The target is antibiotic biosynthesis monooxygenase from Gammaproteobacteria.

Target sequence: MLTIMATLKVKPEYLSEYLLLAKELTRETFGKRKGCLAYSFLQQRDNPTQFVLYEQWDSQDTLNHHIQWLIEKLGPAKPDGFLPQKLMDMYQDGHVNYYRVME

Starting nanobody, numbered sequentially along the chain: EVQLQESGGGLVQAGGSLRLSCAASGRTSILEIMGWFRQAPGKEREFVAEIFLIGGFTYYADSVKGRFTISRDNAKNTVYLQMNSLKPEDTAVYYCAAAEGFYSKDLYWGQGTQVTVSS

A model of the two together, with the target as the first chain:
């Protein structure tokens, strides 16, 4: 099981478009993508351009298939990153951390 | 604190093959993705290929699919780009890049290695 927190800063001019995309991705991923155990965009209460994307996947393989689907949906990666260009345009900053769930 | 070192660039005849290597050093345990970008003179840098270091998933730009293969050393943080059926339009500086994860915007970059394909 993989637990992921992606810390994402959205450019202010893209905030409205990003909110729509985040709702669409949530609708198409949680309860629909194989191996998805959690998929939530969290907006910081007092900093509306700051987000965390919380994900859980049952395996690396299911996460990798989801990433391939994202690339097909959102377009190919572009000159300065592994993200689809649409996402690279919207983000000011991004990084990801993996976590172990304490059992 | 992550450093990337490319090797294997050079001059090759059209239709030929070349293999690039990229060795990662430093805090390599934080890396999740490595890949290759290229930049031809007067053009924007473009994505070529990527590999996820756990699970081995790969993705290719359409322009190289079927001709290029990205792979990794099973024991190390070293990736390879096998370039077959090379064309003059593949002439570029090839850059190795690495990321801590798919959503990471900041990448680690190598210095680049020149690939020149002559007709």
């Amino acid at each position: 099981m993989l637990t992921i927190m992606a810390t994402l800063k959205v450019k202010p001019e893209y905030l409205s478009e990003y909110l729509l995309l985040a709702k669409e991705l949530t609708r198409e991923t949680f309860g629909k993508r194989k191996g998805c155990l959690a998929y939530s965009f969290l907006q910081q209460r007092d900093n509306p351009t700051q987000f965390v994307l919380y994900e859980q996947w049952d395996s690396q393989d299911t996460l990798n298939h989801h990433i391939q689907w994202l690339i097909e949906k959102l377009g190919p990666a572009k000159p300065d990153g592994f993200l689809p260009q649409k996402l690279m345009d919207m983000y000011q900053d991004g990084h990801v951390n993996y976590y172990r769930v304490m059992e | 604190e992550v450093q990337l070192q490319e090797s294997g660039g050079g001059l090759v005849q059209a239709g030929g093959s070349l293999r690039l290597s990229c060795a990662a050093s430093g805090r390599t345990s934080i890396l999740e993705i490595m890949g290759w970008f290229r930049q031809a003179p007067g053009k924007e840098r473009e994505f070529v290929a990527e590999i996820f270091l756990i699970g081995g998933f790969t993705y290719y730009a359409d322009s190289v699919k079927g001709r290029f293969t990205i792979s990794r050393d099973n024991a190390k943080n070293t990736v390879y780009l096998q370039m077959n059926s090379l064309k003059p339009e593949d002439t570029a500086v090839y850059y190795c890049a690495a990321a801590e994860g798919f959503y990471s915007k900041d990448l680690y970059w190598g210095q680049g290695t020149q690939v020149t394909v002559s007709s």

All structures and binding effects here are predicted rather than measured, and may be mistaken.

What does F102E+L107K, in the binder's CDR3, do?

Prediction: The effect is strongly negative. In the parent, F102 rests against target I67, I71, L83 and P84, and L107 against target G81 and F82. The mutant has no reliable pose, plausibly because burying charges on this greasy surface is costly.

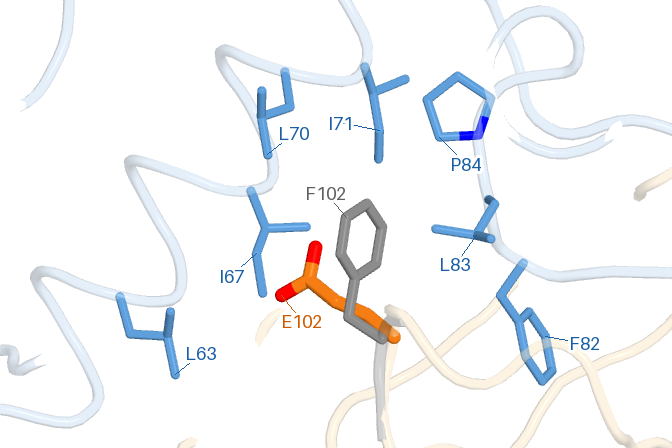
F102E laid onto the parent's pose, with the old side chain gray, the new one orange, and target residues including I67, I71 and L83 blue. Only one of the repeated predictions is pictured each time, with dashes for its possible hydrogen bonds; the discussion ignores those that don't recur across predictions.

How does I54L+A97M, in CDR2 and CDR3, fare?

Prediction: A large negative effect follows. The parent's I54 touches target Q60, while its A97 only grazes target F82. Methionine may need more room than alanine leaves, but the mutant's placement is too uncertain to tell.

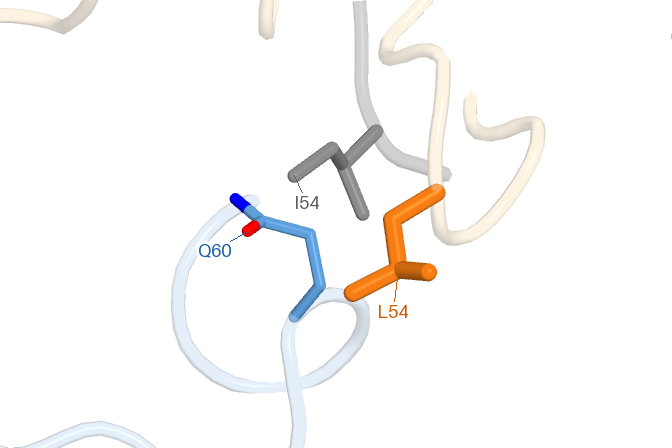
I54L beside target Q60.

What about Y59S alone, in CDR2?

Prediction: The effect is about neutral, and the parent stays. Serine gives up the tyrosine's contact with target I71, suggesting that this contact contributes little here.

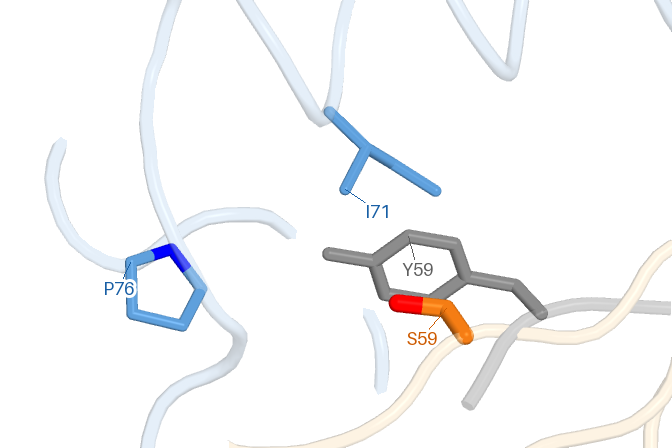
Y59S near target I71 and P76.

What happens with Y103F+K105N in CDR3?

Prediction: The effect is negative. Binder Y103 originally meets target A6 and L53. Binder K105, despite sitting near the like-charged target K11, lies against target M88 and Y91 and hydrogen-bonds to their backbones. Shorter asparagine may miss those bonds, though no dependable pose confirms this.

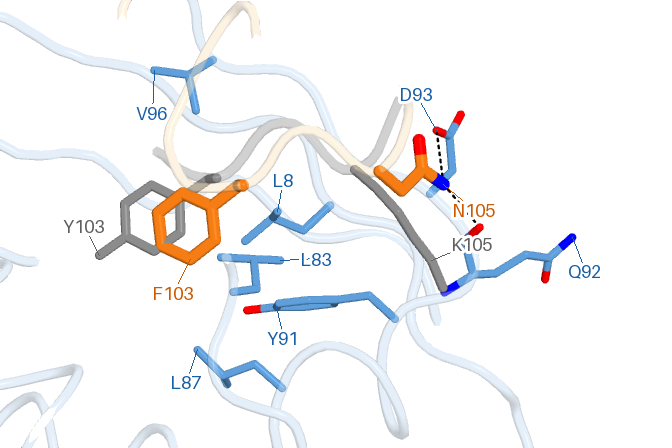
Y103F+K105N among target L8, L83, Y91 and D93.

How does I33N+L107F, in CDR1 and CDR3, compare?

Prediction: It comes out strongly negative. Both original side chains touch target F82. A polar amide and a bulkier ring could each spoil that hydrophobic fit, but the mutant cannot be placed reliably.

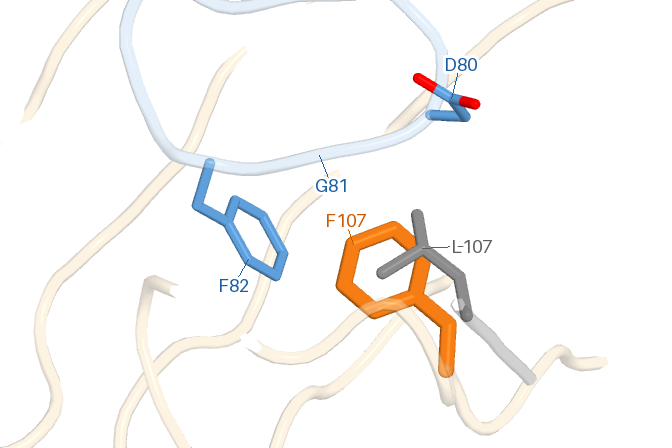
L107F beside target D80, G81 and F82.

What follows from F102I+D106T in CDR3?

Prediction: The pair has a negative effect, and the pose is uncertain. D106T removes a like charge near target D93, which might help. Any benefit may be outweighed by losing the binder's ring against target I67, I71 and L83.

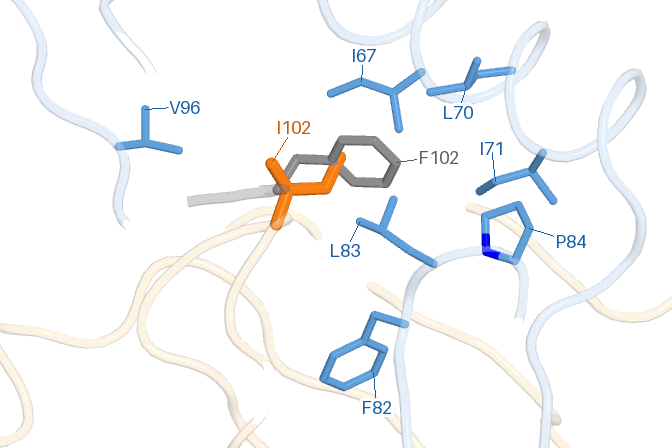
F102I among target I67, I71, L83 and P84.

What does I54R do in CDR2?

Prediction: The effect is positive, and this mutant becomes the parent. Isoleucine touches target Q60, whereas arginine lies against target Y98, whose aromatic ring may suit a flat, positively charged group. Elsewhere, binder F57 gains target I67, binder Y103 trades target L53 for Y91 and G94, and binder D106 is no longer close to target D93.

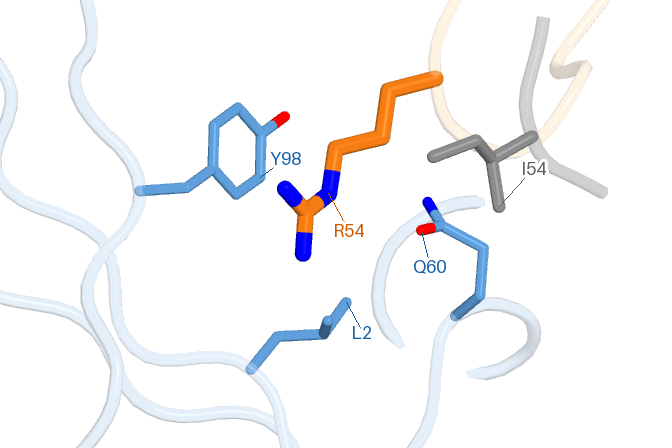
I54R with target L2, Q60 and Y98.

How does I33L+F52D, in CDR1 and CDR2, turn out?

Prediction: The effect is sharply negative. Binder I33 touches target F82, and binder F52 covers target I67. Aspartate seems a poor partner for that nonpolar side chain, but without a trustworthy pose the cause stays open.

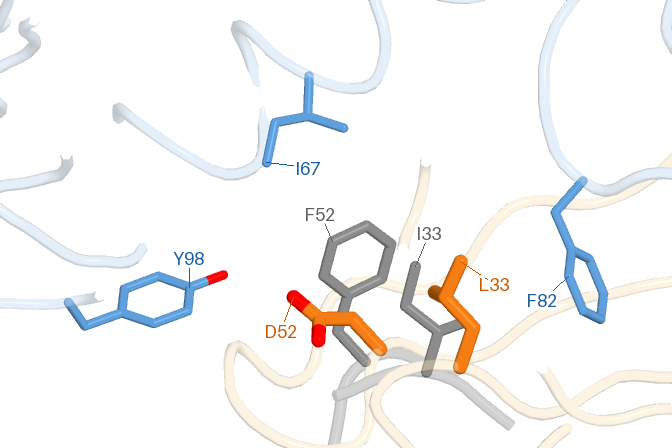
I33L+F52D near target I67, F82 and Y98.

What comes of R54S+F57K in CDR2?

Prediction: This pair is strongly negative, with no settled pose. It removes both the arginine on target Y98 and the ring spanning target helix residues N64, I67, Q68 and I71. Serine is probably too short, and lysine too polar, to substitute.

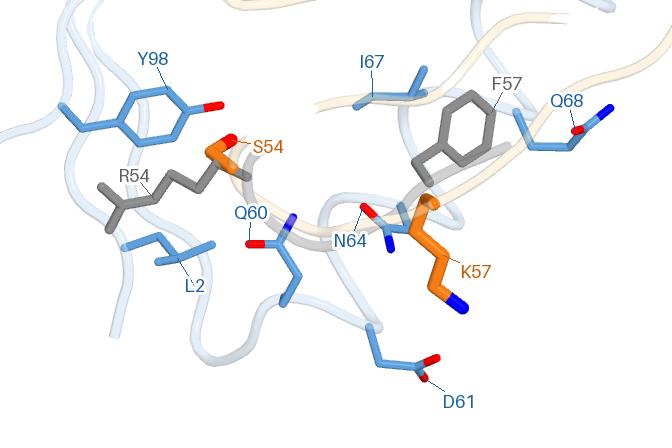
R54S+F57K laid onto the parent's pose, near target N64, I67, Q68 and Y98.

And E50A+F102L, in CDR2 and CDR3?

Prediction: The result is negative. Binder A50 still touches target F82, while binder position 102 shifts from target I71 and P84 to I67 and L83. Binder F57 also loses target I71, so thinner coverage of that helix may contribute.

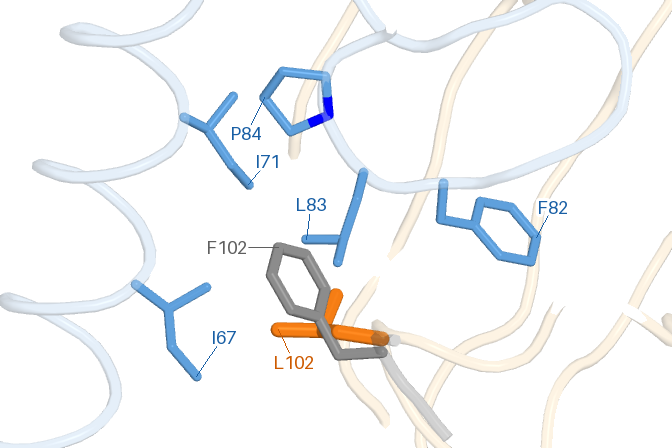
F102L among target I67, I71, L83 and P84.

What is the effect of G101S+K105H in CDR3?

Prediction: It is positive, and both mutations carry forward. Serine adds a contact with target H95. Histidine stays against target M88 and Y91 and keeps the hydrogen bond to Y91's backbone, without lysine's charge near target K11. Either the added contact or the eased repulsion could explain the gain.

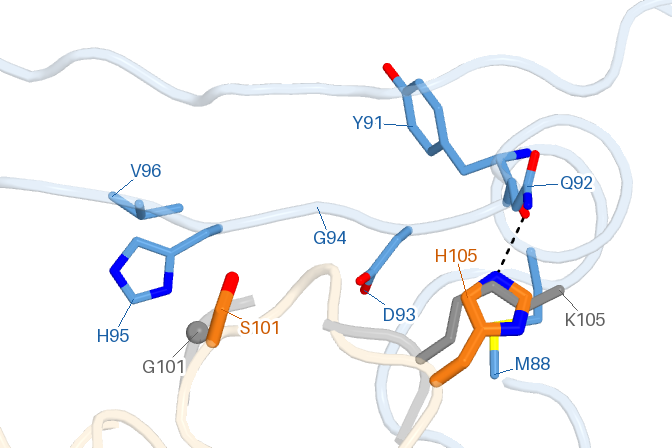
G101S+K105H beside target M88, Y91, G94 and H95.

Where does M34V+F102A, in CDR1 and CDR3, lead?

Prediction: A positive effect makes this the new parent. Binder position 34 only brushes target F82 either way. Alanine keeps target L83 but gives up the ring's contacts with I71, F82 and P84. The contacts do not explain the improvement.

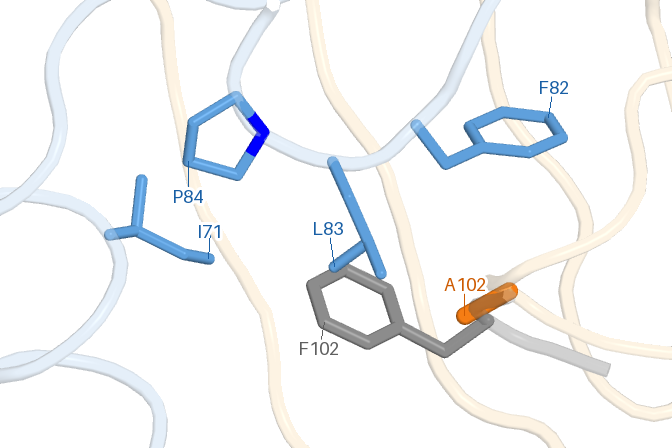
F102A near target I71, F82, L83 and P84.

How does G55E+Y103F, in CDR2 and CDR3, fare?

Prediction: The effect is strongly negative. Binder F103 keeps the tyrosine's partners, but the backbone hydrogen bond from binder G55 to target N64 disappears. Glutamate meets target Y98 while binder R54 loses it, suggesting a disturbed CDR2.

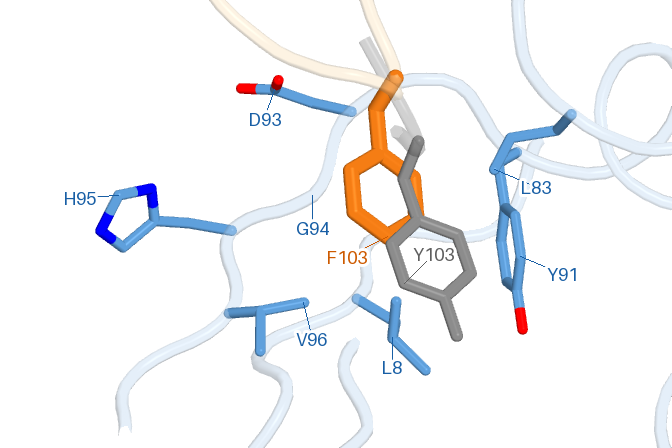
Y103F among target L8, Y91, D93 and H95.

What about Y103F+L107V in CDR3?

Prediction: The negative effect is large. Yet F103 still meets target L8, L83, Y91, G94 and V96, and V107 still meets target F82. Shorter valine may fit less snugly, but the contacts show no cause.

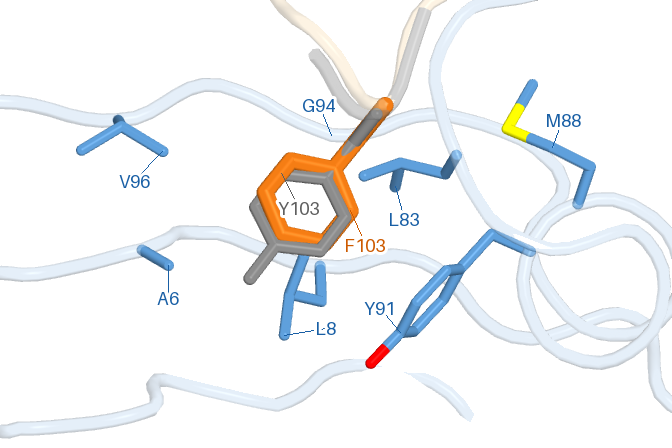
Y103F surrounded by target L8, L83, Y91 and V96.

What does G55Q+Y59V do in CDR2?

Prediction: It proves strongly negative. Valine keeps target I71 but loses Q68. As with G55E, the bond to target N64 vanishes and binder R54 leaves target Y98, so this loop may depend on glycine's small size or flexibility.

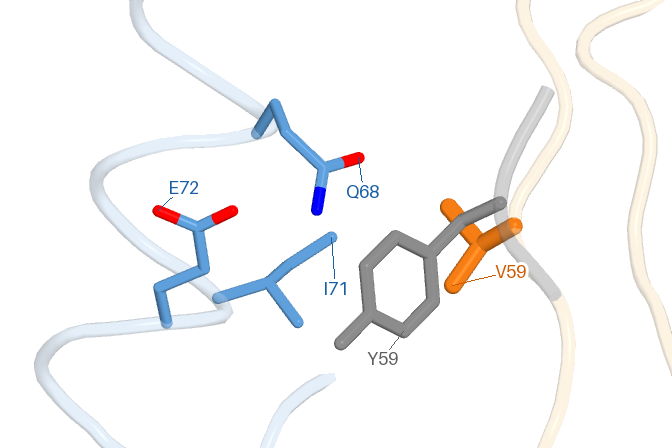
Y59V beside target Q68, I71 and E72.

How does S101I+S104T in CDR3 compare?

Prediction: The effect is heavily negative. In this parent, S101 hydrogen-bonds to the backbone of target G94. Isoleucine touches target G94 and H95 but has no hydroxyl for that bond, and binder G55 also loses its bond to target N64. Binder position 104 stays peripheral, making those lost bonds a plausible cause.

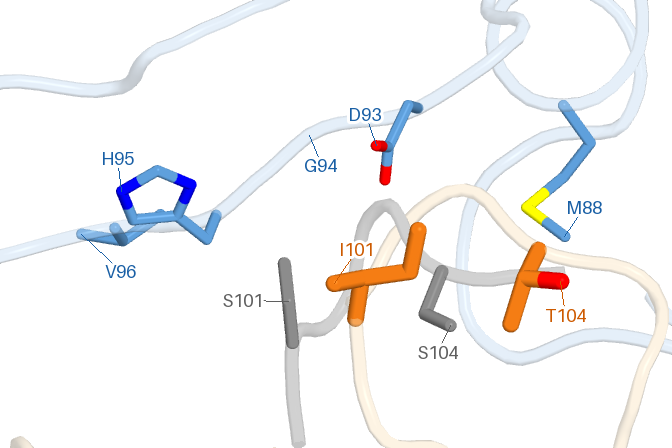
S101I+S104T near target M88, G94 and H95.

What happens with F52W+Y103F, in CDR2 and CDR3?

Prediction: The effect is positive, and both mutations are kept. This parent's F52 has no persistent target contact, whereas the larger tryptophan reaches target I67. Binder F103 retains the tyrosine's partners. The new hydrophobic contact may account for the gain, though neither mutation is tested alone.

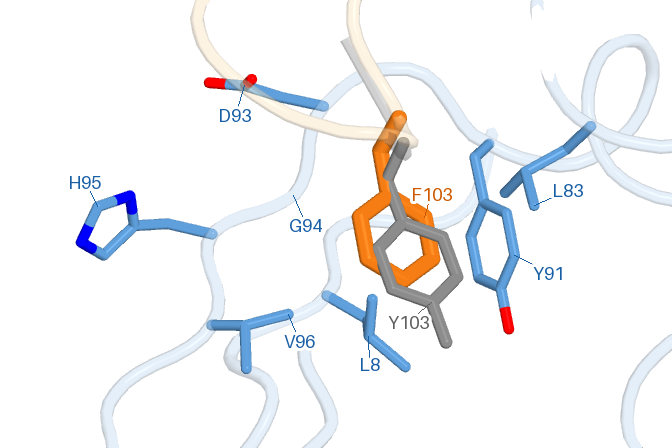
Y103F with target L8, L83, Y91, G94 and V96.

The best design overall carries M34V+F52W+I54R+G101S+F102A+Y103F+K105H and is predicted to be far better than the start.

Final sequence: EVQLQESGGGLVQAGGSLRLSCAASGRTSILEIVGWFRQAPGKEREFVAEIWLRGGFTYYADSVKGRFTISRDNAKNTVYLQMNSLKPEDTAVYYCAAAESAFSHDLYWGQGTQVTVSS

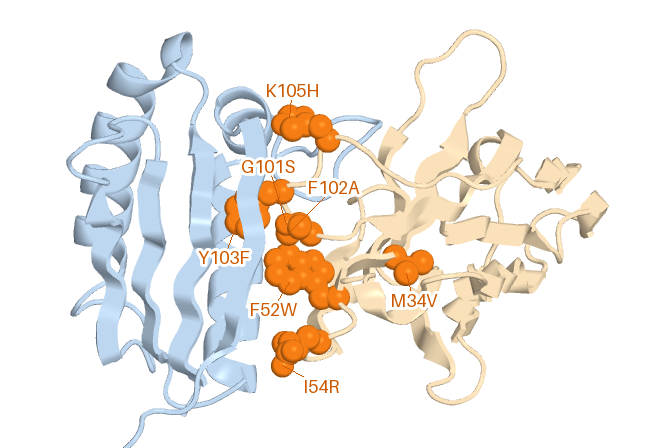
The whole final complex, with the target pale blue, the binder pale orange, and side chains that differ from the start as orange spheres.

The predictions favor a binder that covers this target's hydrophobic patches. Binder I33, F37, A99 and L107 gather around target F82. The binder's aromatic W52, F57 and Y59 line the target helix bearing I67 and I71, although Y59 appears dispensable in the starting design. A ring at binder position 103 fits among target L8, L83, Y91 and V96, while alanine suffices at binder position 102.

Among polar contacts, the predictions favor arginine at binder position 54 against target Y98, the only gain traced to a single mutation. They also appear to favor binder G55 for its backbone bond to target N64, a small hydroxyl at binder position 101 for target G94, and a largely neutral histidine at binder position 105 for the backbones of target M88 and Y91.

They lean against charged or polar replacements at binder positions 33, 52, 57, 102 and 107, resizing binder L107, and adding a side chain at binder G55. Each of these cautions is inferred from paired mutations.